# Side-chain recognition between a nanobody and an Aeromonas DUF2726 protein

The target was a DUF2726 domain-containing protein from Aeromonas.

Target sequence: MVFGMKNNNKKSAYISSVPLNPLEMVFLNWIFESVPGRVVFPKIKLTDFVKQNQAAGGIVGPARAKLNSFLFLEECCVDFLICDSSFNPICAIDLVGNKDGRSKTHERRKARALIEAGIRHAIIDPRGNPEEKKGLIRNFSK

Starting nanobody, numbered sequentially: EVQLVESGGGLVQAGGSLRLSCVASGIDFSRHPMAWYRQPPGNERDWVATIFDDSTYYADSVKGRFTVSRDNAKNTLYLQMNSLEPEDTATYYCWDMTLDIWGQGTLVTVSS

The two are predicted to dock like this:
């Protein structure tokens, strides 16, 4: 499925663009095919669906820890978030190859934050056997 | 520190069997999708098998010959390889698909 059409006006300062690369578009279509009753959000920031636990006390120590955690979440996104029909997050998926420039430490901290929030996380290679990928999507979205 | 360590590779004659192990330390991978990949000499890594919960998935080239499994009490992933062929010669790696952690690999050589 192709979203939108490019504006071919060379005189404009701005033109439209397809918002997903080809592998992302293929994978999004696999999500639609595999779990048609779910809601999916491509390219969503963690701060849109993950919040800090508000149980922390103290002004100086906990406040600094809260700021550091918030700044980290501001840096994080996932390639796809799959939610139930009430928009509750179920699982997050990142595609192999979409994390250029991010350290392994950064990505592991993101994965742990998702796990702590009760959101399953997997990194999936969009190349290869489509039936494996669709099977993972179905199982992961339960 | 989180680590995955593969073992069980070696030299085997065509038609033989090997069982590879991947022991995880520093994490409980029981709720993570896990995979086996292999890298034949001079080639890119190829997908072999994936396990998540009770579901298993296999590349066409190994289906019916290889079985992926895990023992969550031992935090260990297994690959049982039967009816080995020279084309199965590769370094085999395990991958934690949630944390993006790879093992160092174990070499399997299948001689004709």
């Amino acid at each position: 499925m192709v979203f939108g059409m490019k504006n071919n006006n060379k005189k404009s300062a701005y033109i439209s663009s397809v918002p997903l690369n080809p592998l992302e578009m293929v994978f999004l279509n696999w999500i639609f095919e595999s779990v048609p009753g779910r809601v999916v959000f491509p390219k969503i920031k963690l701060t849109d669906f993950v919040k800090q636990n508000q149980a922390a006390g103290g002004i100086v120590g906990p406040a600094r820890a809260k700021l550091n955690s918030f700044l980290f979440l501001e840096e994080c996104c996932v390639d796809f978030l799959i939610c139930d029909s009430s928009f509750n997050p179920i699982c997050a998926i990142d595609l192999v190859g979409n994390k250029d420039g991010r350290s392994k430490t950064h990505e592991r901290r993101k994965a742990r934050a998702l796990i702590e929030a009760g959101i399953r996380h997997a990194i999936i290679d969009p190349r290869g056997n489509p039936e494996e990928k669709k099977g993972l999507i179905r199982n992961f979205s339960k | 520190e989180v680590q995955l360590v593969e073992s069980g590779g070696g030299l085997v004659q065509a038609g033989g069997s090997l069982r590879l192990s991947c022991v995880a330390s520093g994490i409980d991978f029981s709720r993570h999708p896990m995979a086996w990949y292999r890298q034949p000499p001079g080639n890119e890594r190829d997908w072999v098998a994936t396990i998540f919960d009770d579901s298993t998935y296999y590349a066409d080239s190994v289906k019916g010959r290889f079985t992926v499994s895990r023992d969550n009490a031992k935090n260990t992933l297994y690959l049982q390889m039967n009816s080995l062929e020279p084309e199965d010669t590769a370094t085999y790696y395990c991958w934690d698909m949630t944390l993006d952690i790879w093992g160092q690999g174990t070499l399997v050589t299948v001689s004709s």

All structures and binding outcomes here were predicted by computer, not measured.

## 1. T50S

Shortening the binder's CDR2 threonine through T50S was predicted to compromise binding. The threonine had hydrogen-bonded to target E132 and packed against target L136, whereas the mutant could not be placed reliably. Serine retains the hydroxyl but lacks the methyl group, which may have supplied packing or oriented the bond. The starting design remained the parent sequence.

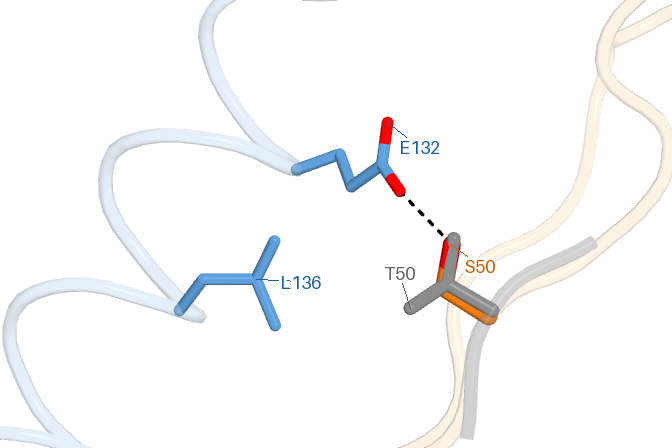
T50S beside target E132 and L136, with the old side chain gray, the new one orange and target residues blue. Only one of the repeated predictions is pictured each time, with dashes for its possible hydrogen bonds; the text follows the consensus of the predictions, so the two can differ.

## 2. W95F

In the W95F mutant, predicted recognition of the target was far poorer. The CDR3 tryptophan had rested against target V96 and I123, and no dependable binding geometry emerged with phenylalanine. The smaller ring may have been unable to span these two aliphatic side chains. Tryptophan was retained.

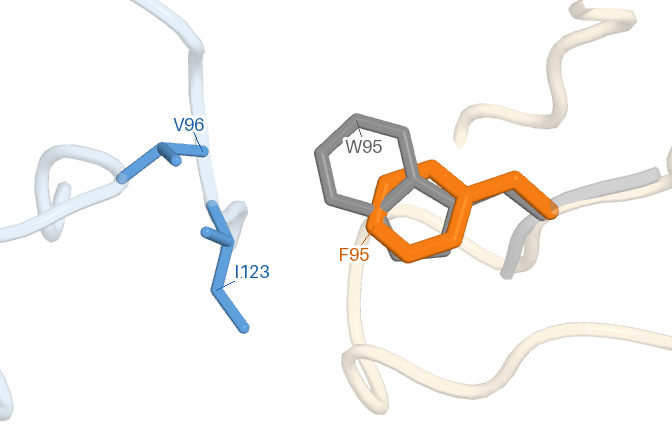
W95F near target V96 and I123, with the mutant laid onto the parent's pose.

## 3. Y57W

With Y57W in CDR2, the binder's modelled hold on the target was stronger. Tyrosine had packed against target E132 and G135 and hydrogen-bonded to the latter's backbone. Tryptophan gave up that bond but extended the packing to target L136, suggesting that broader coverage of this helix mattered more.

Elsewhere, binder F52 gained contact with target R120 and L136, binder D53 formed a salt bridge with that arginine, and binder T50 lost contact with the leucine. The mutant became the parent sequence.

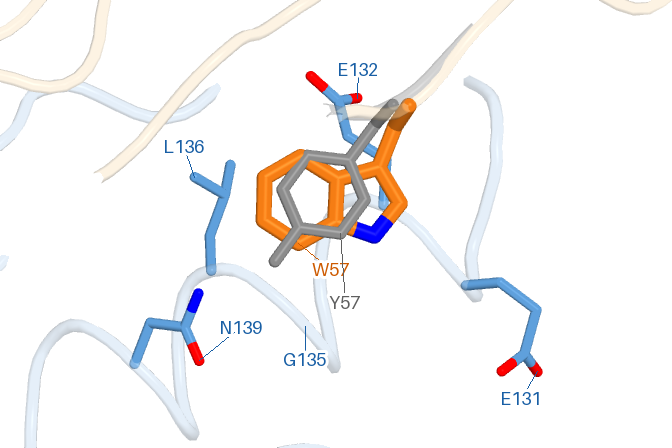
Y57W with target E131, E132, G135, L136 and N139.

## 4. S55N

With S55N, predicted binding weakened. Both serine and asparagine at this CDR2 position hydrogen-bonded to target N139, so the contacts did not explain the difference. Serine stayed.

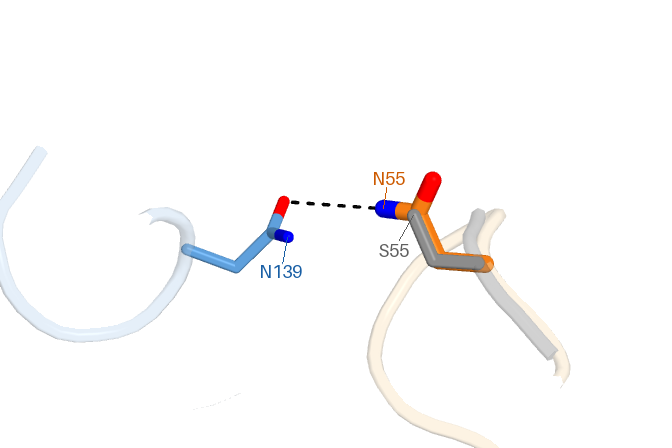
S55N beside target N139.

## 5. R31V

R31V was predicted to render the binder much less potent at binding than the parent sequence. The CDR1 arginine had lain close to target R120, another positive charge, while valine made no lasting contact. Removing a like-charge pair would ordinarily seem helpful, and the contacts left this large loss unexplained. Arginine was kept.

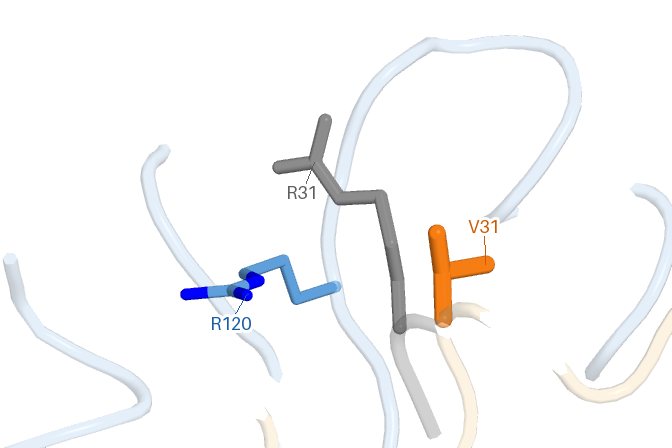
R31V near target R120.

## 6. R31F and T98I

Together, R31F and T98I seemed to diminish computed affinity. The binder adopted a different pose, in which its F31 only grazed target P22. In CDR3, T98 had packed against target I115 and H121 and formed backbone-mediated hydrogen bonds with the histidine. Isoleucine instead lay against target P22 and M25, its backbone bonded to target N29. Neither substitution could be blamed separately, and both were dropped.

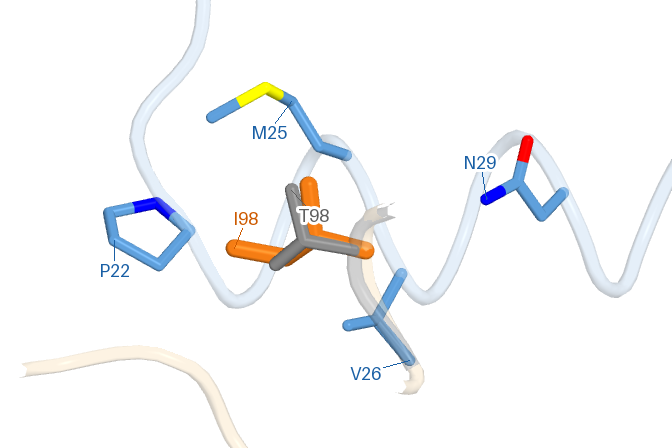
T98I with target P22, M25, V26 and N29, with the old binder laid onto the new pose.

## 7. D100W

Introducing D100W into CDR3 was expected to compromise binding severely. Aspartate had touched target I123 and bonded through its backbone to target R108. Tryptophan lost that bond and packed against target V96 and I123, both of which binder W95 ceased to contact. The new ring apparently competed for a patch that was already occupied, and it was not carried forward.

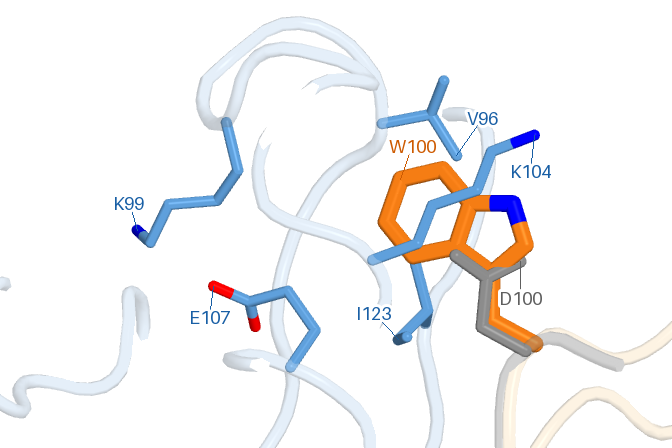
D100W among target V96, K99, K104, E107 and I123.

## 8. T98V

In the T98V mutant, modelled recognition was poorer. Threonine's hydrogen bonds with target H121 disappeared, and valine merely brushed target A111, H121, A122 and I123. Binder F52 and D53 also lost their contacts with target R120, as did binder I101 with target R108. Because valine resembles threonine in shape but lacks its hydroxyl, the result suggested that polar bonding helped seat CDR3 against the target strand. Threonine remained.

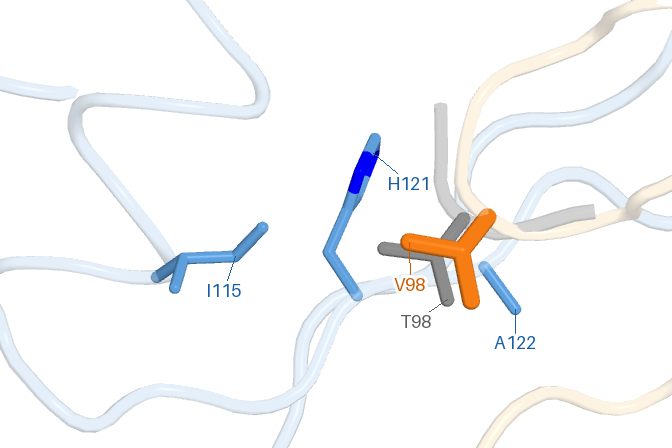
T98V beside target I115, H121 and A122.

## 9. W57F and M97L

In the mutant combining W57F and M97L, the predicted hold on the target was far weaker. Binder W57 had covered target E132, G135 and L136, while M97 in CDR3 had paired backbone to backbone with target I123 and leaned on target I124. No trustworthy pose was found for the mutant. The smaller ring, the branched leucine or both may have spoiled the fit, and the parent sequence stood.

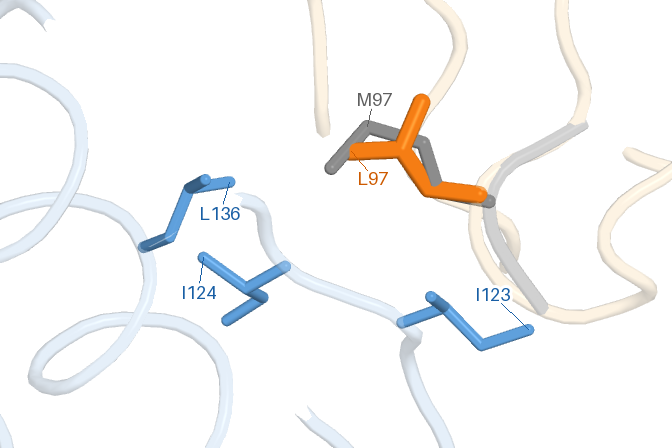
M97L near target I123, I124 and L136, with the mutant laid onto the parent's pose.

## 10. F29I and F52M

With F29I and F52M, predicted binding improved. Position 29 in CDR1 made no persistent target contact before or after. In CDR2, methionine preserved phenylalanine's packing against target L136, N139 and F140 but no longer packed against target R120. A flexible chain may have fitted this helical surface more comfortably, although the contacts showed no clear gain and neither substitution was tested alone. Both entered the parent sequence.

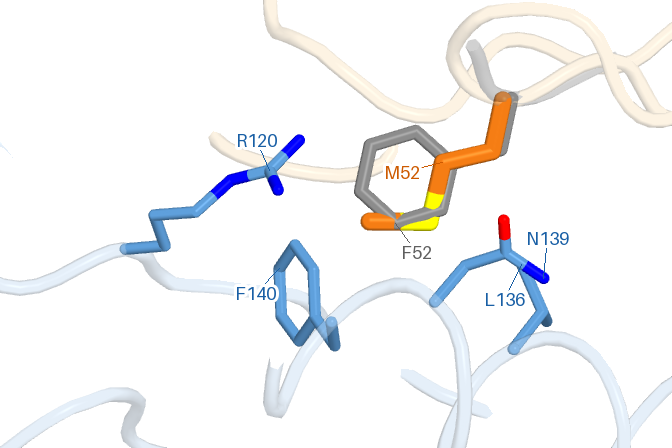
F52M with target R120, L136, N139 and F140.

## 11. M52F and W57D

M52F and W57D together were predicted to make the nanobody a less potent binder. Its M52 and W57 had jointly covered target E132, G135, L136, N139 and F140. In an altered pose, phenylalanine met target L23 and R127, while aspartate touched target G128 and bonded to its backbone. An acid might be unwelcome near target E132, but the pairing obscured each substitution's share. Neither was kept.

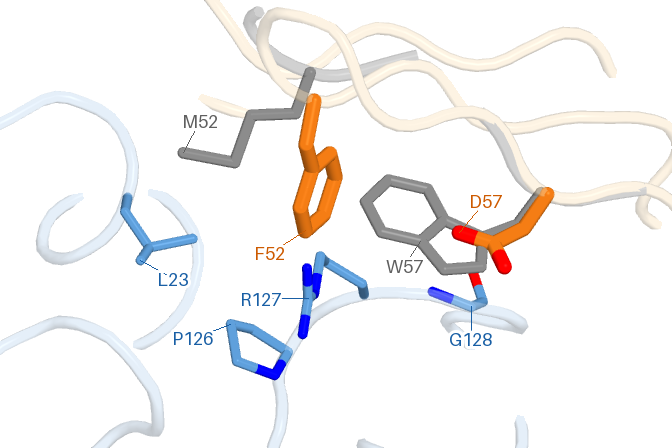
W57D and M52F with target L23, P126, R127 and G128, with the old binder laid onto the new pose.

## 12. M52I

M52I appeared to lower predicted affinity. Isoleucine maintained contact with target N139 and F140 but lost target L136, which binder T50 touched instead. The shorter, β-branched side chain probably lacked methionine's reach, so hydrophobicity alone seemed insufficient here. Methionine stayed.

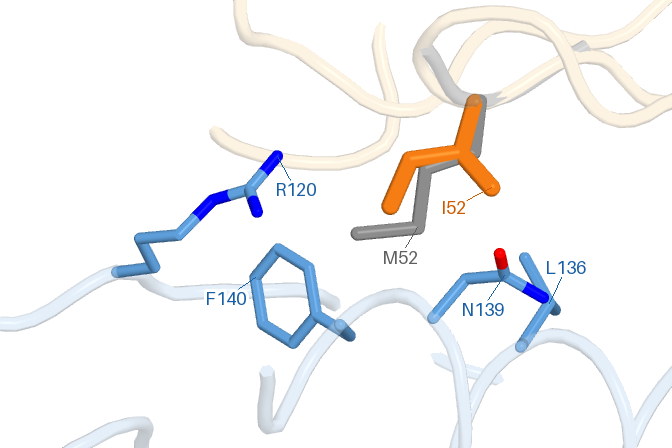
M52I with target R120, L136, N139 and F140.

## 13. W57Q

The W57Q substitution was expected to impair binding greatly. Glutamine packed against target G135 and L136 and hydrogen-bonded to the backbone of target E132 and L136, but lost tryptophan's packing against the glutamate. Binder P33, T50 and S55 gained contacts with target A122, L136 and N139, respectively.

However, the binder's T50 and framework W47 both lost their hydrogen bonds to target E132, and W47 parted from target N129. The large ring may have supported a surrounding network that the new contacts could not replace. Tryptophan was retained.

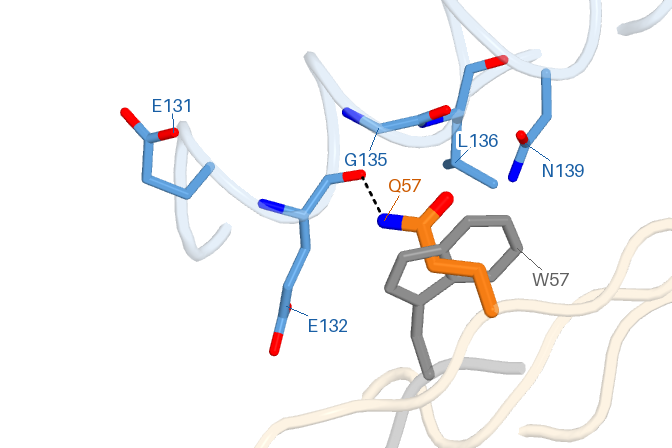
W57Q with target E131, E132, G135, L136 and N139.

## 14. P33T and T98N

In the mutant carrying P33T and T98N, computed recognition was much poorer. The CDR1 proline had rested on target F140, and the CDR3 threonine had engaged target I115 and H121. The mutant yielded no reliable arrangement. Lost loop rigidity or altered hydrogen-bond geometry could have contributed, but the two could not be separated. Both substitutions were discarded.

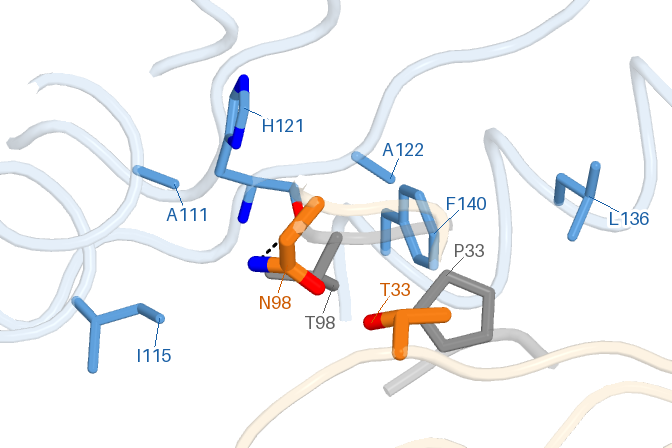
T98N and P33T with target A111, I115, H121, A122, L136 and F140.

## 15. D100Y

In the D100Y mutant, the binder's modelled grip was weaker. In this parent sequence, aspartate formed a salt bridge with target K104 alongside its backbone bond to target R108. Tyrosine lost both and packed against target K104 and I123, while binder W95 lost contact with that isoleucine. As with D100W, an aromatic ring seemed to intrude on a neighbour's site. Aspartate remained.

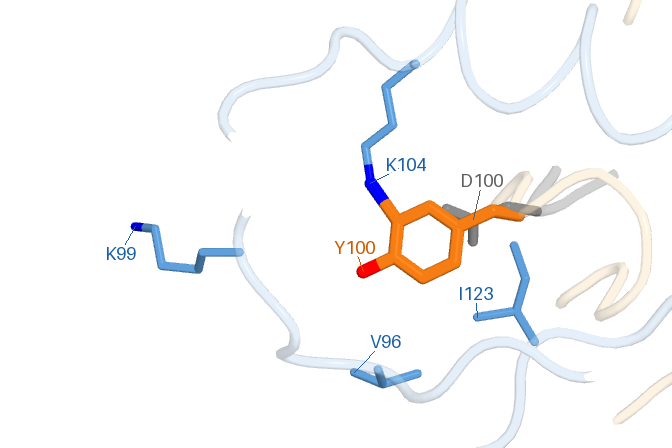
D100Y among target V96, K99, K104 and I123.

## 16. L99F

L99F seemed to enhance predicted affinity. The CDR3 leucine had offered only a backbone hydrogen bond to target R108. Phenylalanine preserved it and added packing against target R108, A111, R112 and I115, probably exploiting a helical face where arginine stems adjoin nonpolar side chains. Binder M97 gained contact with target I124, while binder T98 relinquished target I115. The substitution was kept.

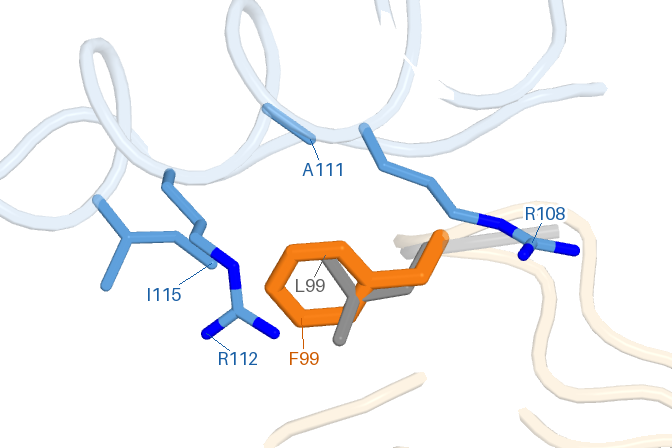
L99F with target R108, A111, R112 and I115.

## What the target favored

The best design combined F29I, F52M, Y57W and L99F. It had a confidently modelled interface and was predicted to bind far better than the starting nanobody.

Its sequence: EVQLVESGGGLVQAGGSLRLSCVASGIDISRHPMAWYRQPPGNERDWVATIMDDSTWYADSVKGRFTVSRDNAKNTLYLQMNSLEPEDTATYYCWDMTFDIWGQGTLVTVSS

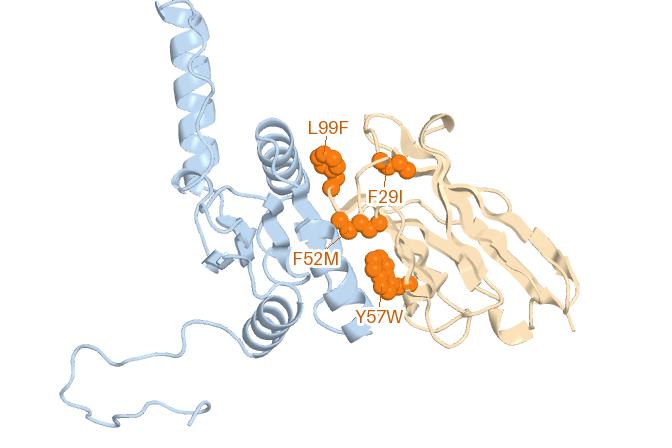
The whole final complex, with the target pale blue, the binder pale orange and side chains differing from the start as orange spheres.

Against the target helix spanning E132 to F140, the predictions favored a broad tryptophan at binder position 57, a flexible methionine at 52, threonine at 50 and serine at 55. Binder P33 and W47 completed this surface, and binder D53 paired with target R120. Binder I29 accompanied M52 without a demonstrated role of its own.

In CDR3, they favored tryptophan at 95 over target V96 and I123, and phenylalanine at 99 against the target helix spanning R108 to I115. Binder M97 and T98 hydrogen-bonded to the target strand, with a hydroxyl preferred at 98, and aspartate suited position 100.

The predictions argued against smaller or polar replacements for binder W57, a smaller ring at 95, isoleucine at 52, aromatics at 100 and valine in place of R31, despite that arginine's like-charged neighbour. Added aromatic bulk appeared useful where it covered more of a target helix, and costly where it displaced the binder's own W95.